Student: The target is a GPP34 family phosphoprotein from an unclassified Streptomyces, possibly just one domain of it.

Target sequence: MELTLAEELLLLSRNEQSGRLAAGEAVSFGVAGAVLMELALDGRIGVRDNRLVALDGGSGALAVRQAGPAAEELWKRIREQRRPRRAARWVGSARNDKAYQKVRTGLRDRGIVHAERHRVLGLFPATRWTEADPVPGVEIRDRVARAVSGGDADERTVALVLLVDASELSTRVFPRIDRRTRKDRLRKFAAGPWASEPVGEAVRAVTKGVTGALSSARAAQAANN

Starting minibinder, 63 residues: DDDTNVDEATLENIVRIEIKAEDDIDDMEERERARRGYFEIMSRKYGISYNAFLRAYRRLKRQ

Computed backbone of the complex, before any changes:
Amino acid sequence: MELTLAEELLLLSRNEQSGRLAAGEAVSFGVAGAVLMELALDGRIGVRDNRLVALDGGSGALAVRQAGPAAEELWKRIREQRRPRRAARWVGSARNDKAYQKVRTGLRDRGIVHAERHRVLGLFPATRWTEADPVPGVEIRDRVARAVSGGDADERTVALVLLVDASELSTRVFPRIDRRTRKDRLRKFAAGPWASEPVGEAVRAVTKGVTGALSSARAAQAANN
Amino acid sequence: DDDTNVDEATLENIVRIEIKAEDDIDDMEERERARRGYFEIMSRKYGISYNAFLRAYRRLKRQ
Repeated sequence: MELTLAEELLLLSRNEQSGRLAAGEAVSFGVAGAVLMELALDGRIGVRDNRLVALDGGSGALAVRQAGPAAEELWKRIREQRRPRRAARWVGSARNDKAYQKVRTGLRDRGIVHAERHRVLGLFPATRWTEADPVPGVEIRDRVARAVSGGDADERTVALVLLVDASELSTRVFPRIDRRTRKDRLRKFAAGPWASEPVGEAVRAVTKGVTGALSSARAAQAANN
Repeated sequence: DDDTNVDEATLENIVRIEIKAEDDIDDMEERERARRGYFEIMSRKYGISYNAFLRAYRRLKRQ
């Protein structure tokens, strides 16, 4: 079963014992960033003066099934924007347009997660989201764990590891890999052969965009205190 | 709108109940709706302003 980066990130976020998906602010920005990262890996966005621009020469518009509707909608908005914006702006925009909820609903519609209704405080309807089939999440985790532990990794797996780190999911995803090992491996990815390519620049910009958007949201919340 | 009469222990207890209940709500929009509804009910019941609950919620979430 073929999954988008956003779907893979969300499945990686699950609590392995309960199967419950993470639902915090950091993962919501991470999933939004993963939608944008899909465009970066496809060569459909590039960087100019530290801002994102749409590129028409990527995998092509006819590959819309691969990228998914959320990525296509985001790409069209980037293309139609008169003034280019930084990646953090687009991560924030995608998050505000419910990227996290849309990806979660898509996983439910495919039977990969369950949505169960219940009541909280006896009054308020709420929904609990859990992994239905543990196999995809286990396979994704094994793939990223091999990459962080020194194994070969393609550009897609490197991007997913960067998103895990930017989404503050590293301890959950890599509970048996110490922080020093993770940081050393991320540095080696940054020095790898594709890192100086235009796609590598776009991947870095999106990664910084997730971190920046999350930081900005937290600063706004602190100022409201 | 007069916060000088607010019972801080009651306010904080209500907010802590809401924070704990949110552990069972995975959807952020549903979480916000439950928070809004609960604080509205408690505002009418105790005469504590809705914004006092929001300020305490933000403060206590950071702990």

Where is the site?

Tutor: It spans the target's strand region from H118 to W129, the stretch around R20, and nearby helices. Structures and binding effects alike come from computation, so they may be mistaken. The starting binder has no reliably predicted placement.

Student: What do A21E and E30D do to the binder?

Tutor: They are expected to reduce affinity. Helix 1 gains a charge and an acid in helix 2 shortens, but without a dependable pose, contacts cannot say why. The start remains the running best.

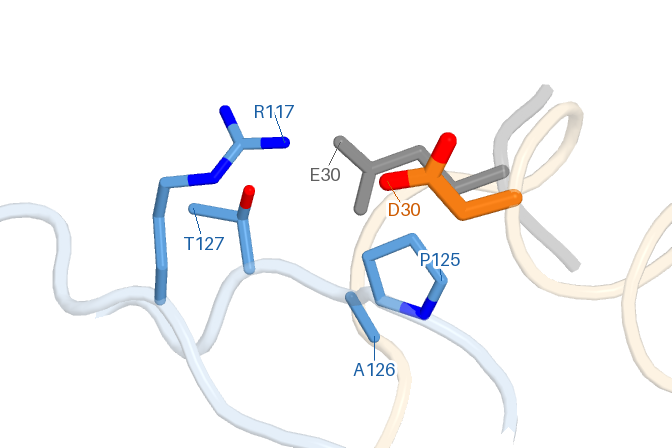
E30D beside target R117, P125, A126 and T127, with the old side chain gray, the new orange and target residues blue. Dashes in these pictures mark polar contacts in a single prediction; only those that persist from model to model count as bonds in the text.

Student: And D24L, E30L and Y38V?

Tutor: This mutant is expected to hurt. Aliphatic side chains replace two acids and a ring across helices 1 and 2, and placement stays uncertain.

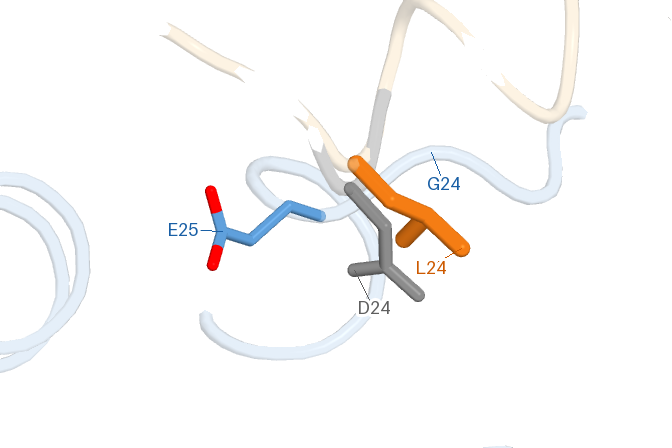
D24L near target G24 and E25, with the old binder overlaid on the new pose.

Student: What about I25G with D27E?

Tutor: Reduced affinity is expected. The loop between those helices loses a hydrophobic side chain and lengthens an acid, with no trustworthy contacts to interpret.

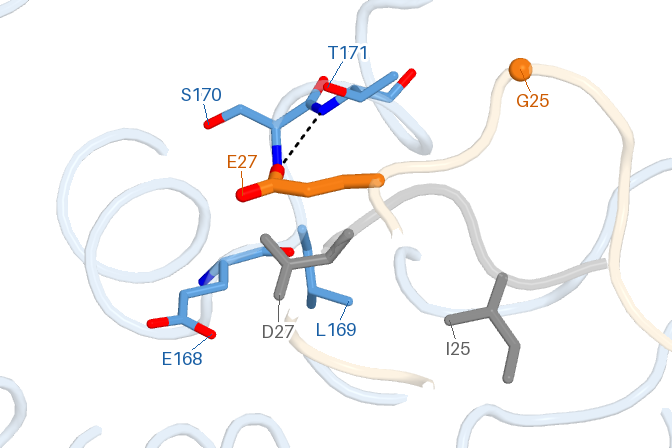
I25G and D27E near target E168 to T171, with the old binder overlaid on the new pose.

Student: And I25Y with D27S?

Tutor: These are also expected to hurt. The loop gains a ring and sheds a charge, but the pose remains unresolved.

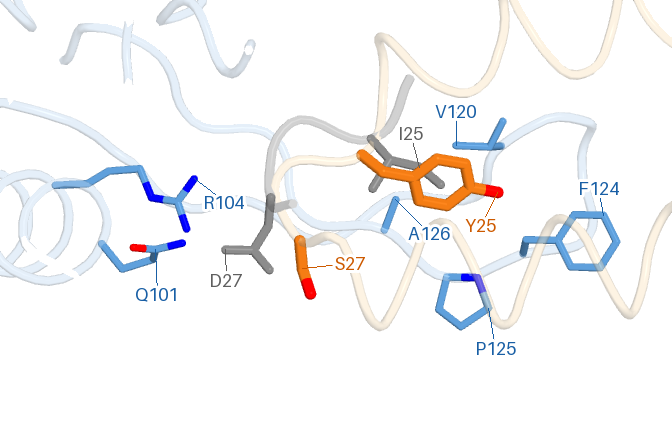
I25Y and D27S with target Q101, R104, V120 and F124.

Student: How do D26W, E29I and R58N fare?

Tutor: They are expected to lower affinity. Charges disappear from the loop, helix 2 and helix 3, and no clear interface emerges to explain the result.

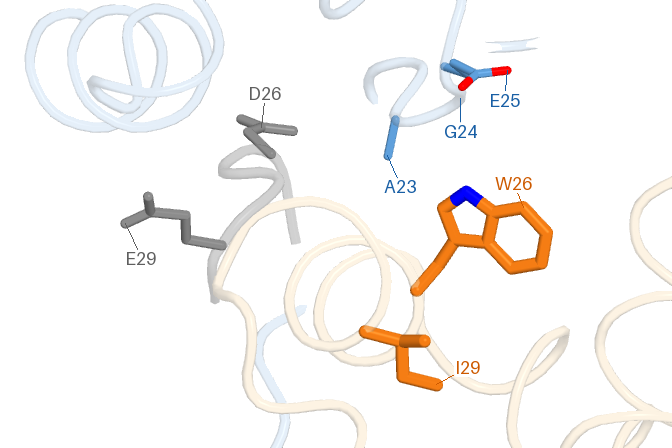
D26W and E29I near target A23, G24 and E25, with the old binder overlaid on the new pose.

Student: E18R with E29P?

Tutor: That pair is expected to hurt, so the start is retained. A charge reverses in helix 1, and proline could disturb helix 2, though no reliable pose supports that guess.

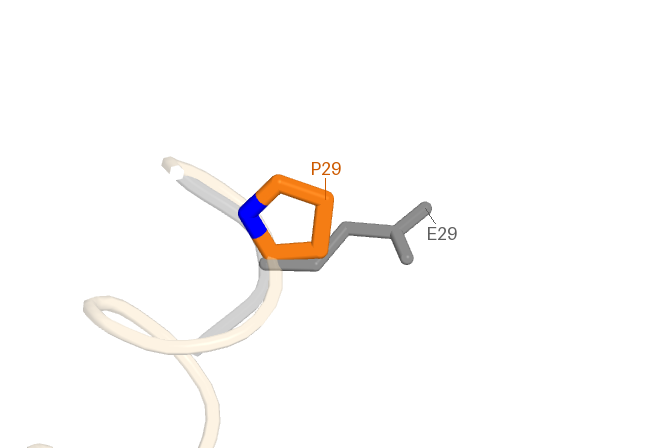
E29P, with the old binder overlaid on the new pose and no target residue close enough to draw.

Student: What about E29D, Y38F and M42Q?

Tutor: Together they are expected to enhance affinity, and this mutant becomes the running best. A definite pose appears. In binder helix 2, D29 forms a salt bridge with target K98, F38 rests against target L121 and F124, and Q42 makes no lasting contact. Removing tyrosine's hydroxyl may suit that hydrophobic patch, but no mutation can be credited alone.

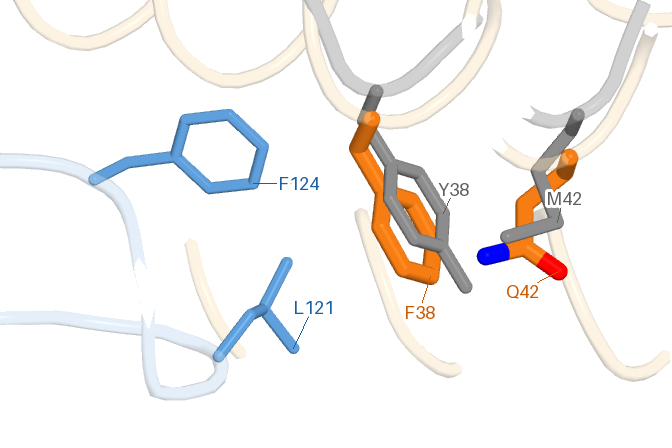
Y38F and M42Q with target L121 and F124.

Student: From there, what do E18Y, E30V and F38Y do?

Tutor: They are expected to hurt badly, and the pose becomes uncertain. Binder E18 only grazes target L121, but binder E30 lies against target A126 and T127, hydrogen-bonding to the latter's backbone and side chain. Valine's side chain cannot make those bonds, and the restored hydroxyl at 38 may add a penalty.

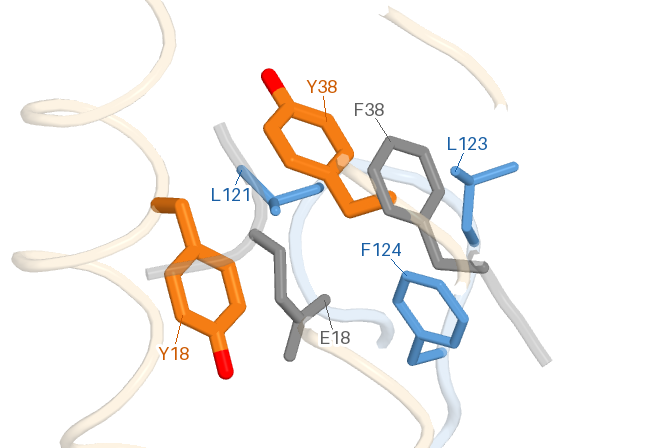
F38Y and E18Y with target L121, L123 and F124.

Student: N5D, M28D and Q42A?

Tutor: A large reduction in affinity is expected, with no settled pose. Binder N5 and Q42 lack steady contacts, whereas M28, in helix 2, lies against target A23, G24 and E25. An acid beside that glutamate plausibly brings repulsion.

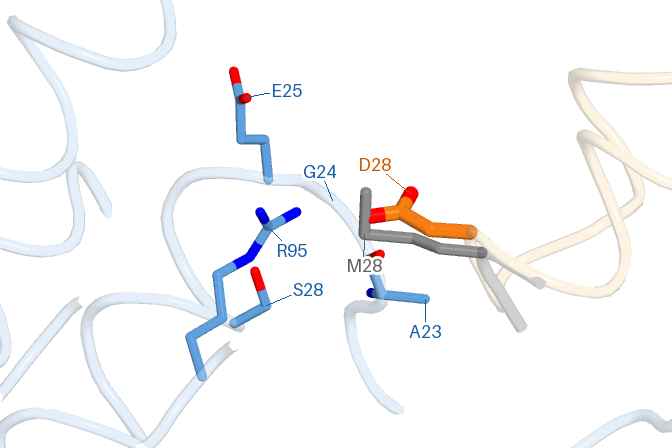
M28D with target A23, G24, E25, S28 and R95.

Student: How about D26E with D27S?

Tutor: This is expected to hurt greatly, leaving no dependable placement. In the running best, loop residue D26 forms a salt bridge with target R20, touches target R128 and hydrogen-bonds to the target backbone at T127 and W129. Binder D27 pairs with target R104. Serine forfeits that charge, while the longer glutamate may strain the network.

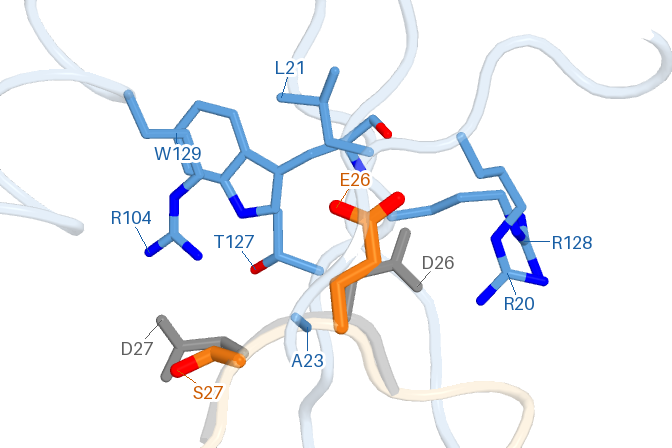
D26E and D27S overlaid on the earlier pose, with target R20, R104 and T127 to W129.

Student: And I25V with E30K?

Tutor: They are expected to reduce affinity sharply, and the pose is again unclear. Binder I25 nestles against target V120 and A126, which the smaller valine may cover less well. Lysine at 30 cannot accept hydrogen bonds from target T127 as glutamate can.

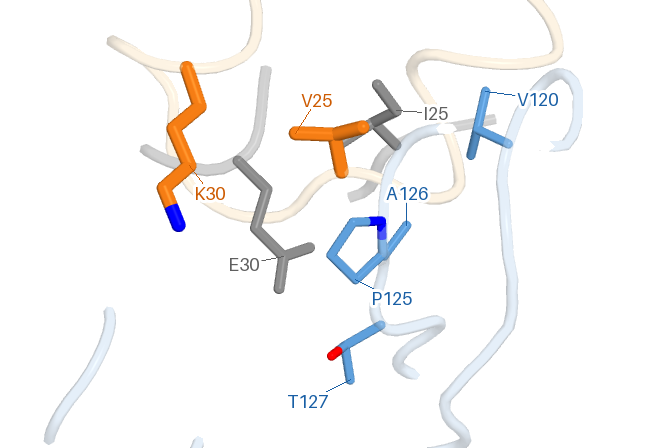
E30K and I25V with target V120, P125, A126 and T127.

Student: What if D26E comes with R62N?

Tutor: It is again expected to hurt severely, with no reliable pose. Binder R62, in helix 3, has no stable target contact, so suspicion falls on D26E. Even with the charge preserved, one extra methylene may misalign its bonds to target R20 and W129.

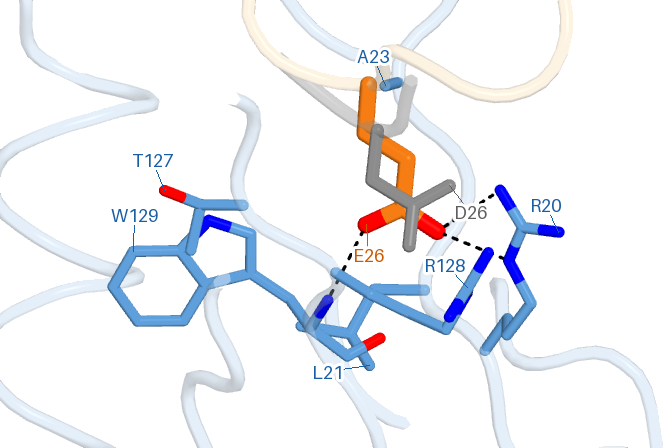
D26E with target R20, T127, R128 and W129.

Student: D23E and F38W?

Tutor: These are expected to enhance affinity greatly, and both enter the running best. Binder residue 23, in helix 1, keeps its backbone hydrogen bond to target R20. W38 meets target L121 and F124 as phenylalanine does, perhaps covering them more fully with its larger ring system. Binder D24 and D26 also gain packing against target H118 and R20, respectively. Neither mutation's share is isolated.

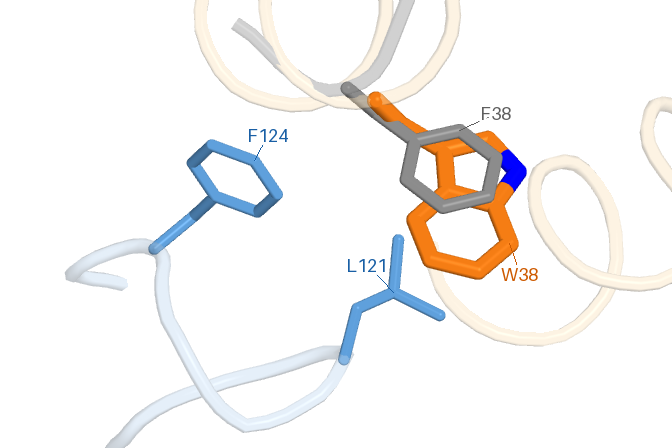
F38W with target L121 and F124.

Student: What happens with D24L and M28I?

Tutor: Much reduced affinity is expected, although a pose survives. L24 keeps a backbone hydrogen bond to target H118 but loses the packing there, along with aspartate's salt bridges to target R20 and R128. Binder residue 28 shifts from target A23 and G24 to E25. Binder D29 gains a hydrogen bond to target Q101, while binder D26 and R58 lose contacts. The missing salt bridges seem the likeliest cost.

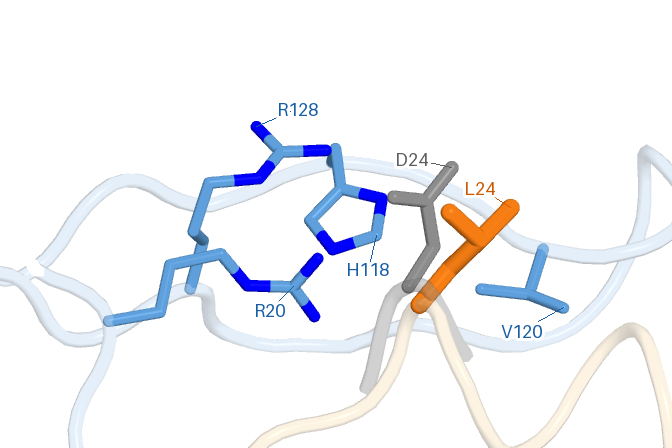
D24L with target R20, H118, V120 and R128.

Student: And E18Y with R58Y?

Tutor: This mutant is expected to help, and becomes the running best. Binder Y18 brushes target L121, where glutamate at this stage has no steady contact. In helix 3, Y58 trades arginine's hydrogen bond to the backbone of target N224 for packing against target N225. Either ring might add useful contact surface.

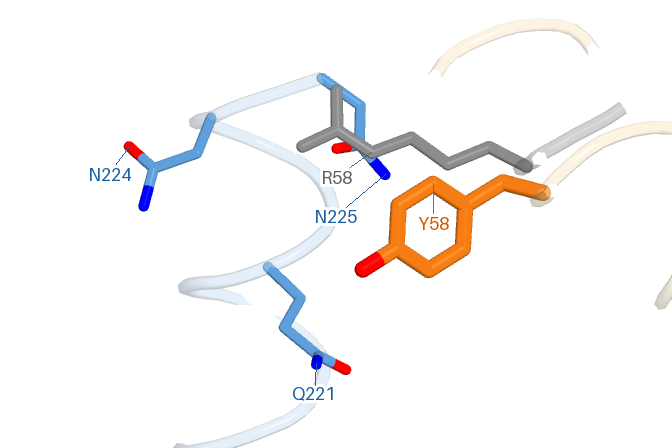
R58Y with target Q221, N224 and N225.

Student: What about I17A with E30D?

Tutor: They are expected to hurt substantially, and placement becomes unreliable. Binder I17 only skims target L121, though it may support the binder's own fold. Aspartate at 30 keeps the charge but may be too short to reach target T127.

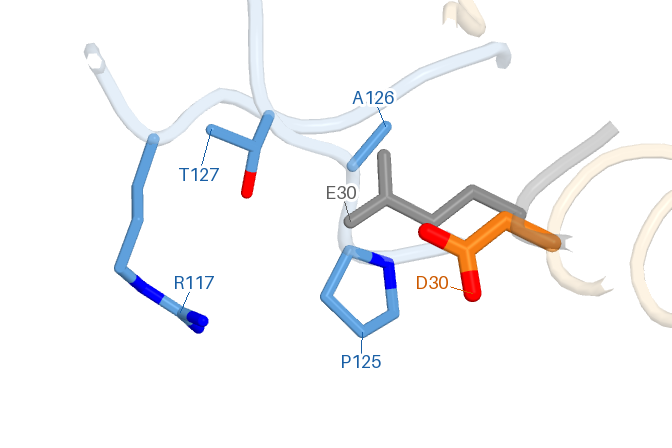
E30D with target R117, P125, A126 and T127.

Student: D26E with D27Y?

Tutor: Expect a steep reduction in predicted affinity, with no clear pose. Tyrosine cannot replace the salt bridge to target R104, and glutamate probably again misfits the network around target R20, T127 and W129.

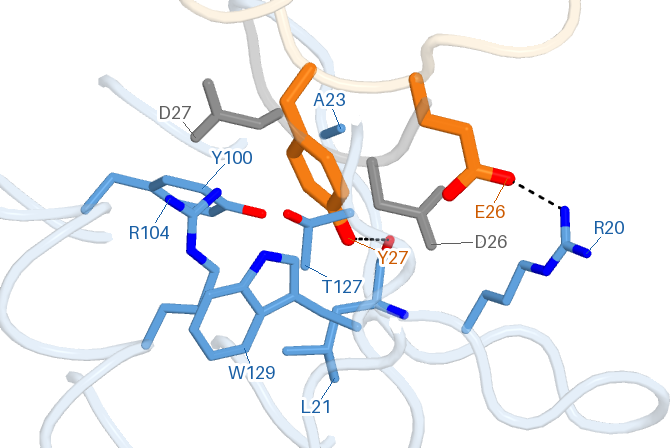
D27Y and D26E with target R20, Y100, R104, T127 and W129.

Student: Which design comes out best overall?

Tutor: The one carrying E18Y, D23E, E29D, Y38W, M42Q and R58Y. Together these are expected to enhance affinity greatly over the start, with a confidently predicted interface.

Final sequence: DDDTNVDEATLENIVRIYIKAEEDIDDMDERERARRGWFEIQSRKYGISYNAFLRAYYRLKRQ

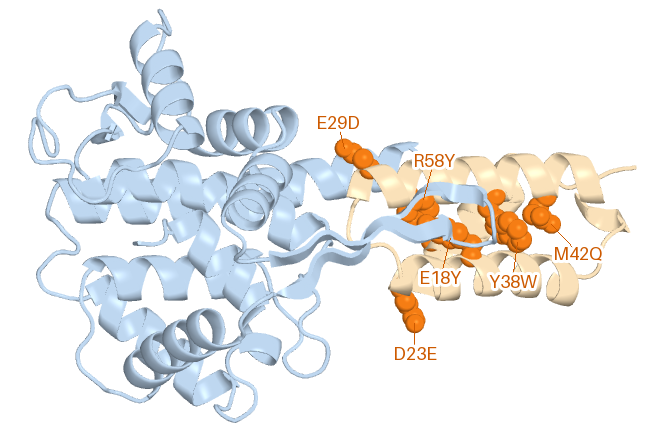
The final complex, with the target pale blue, the binder pale orange and side chains differing from the start as orange spheres.

Student: So what does this target want from a binder?

Tutor: The predictions favor an acidic stretch facing the target's basic residues: binder D24 against target R20 and R128, D26 against target R20, D27 against target R104, and D29 against target K98. Length appears to matter as well as charge, with aspartate preferred at binder position 26 and glutamate at 30, where it bonds to target T127.

They also favor hydrophobic packing alongside: binder I25 on target V120 and A126, M28 on target A23 to E25, and tryptophan at 38 on target L121 and F124, which binder A21 and A34 also touch. Tyrosines at binder positions 18 and 58 are favored as a pair.

Although the mutations come in groups, the predictions argue against removing the acids at 24 or 27, lengthening D26, replacing E30, shrinking I25 or putting an acid at 28.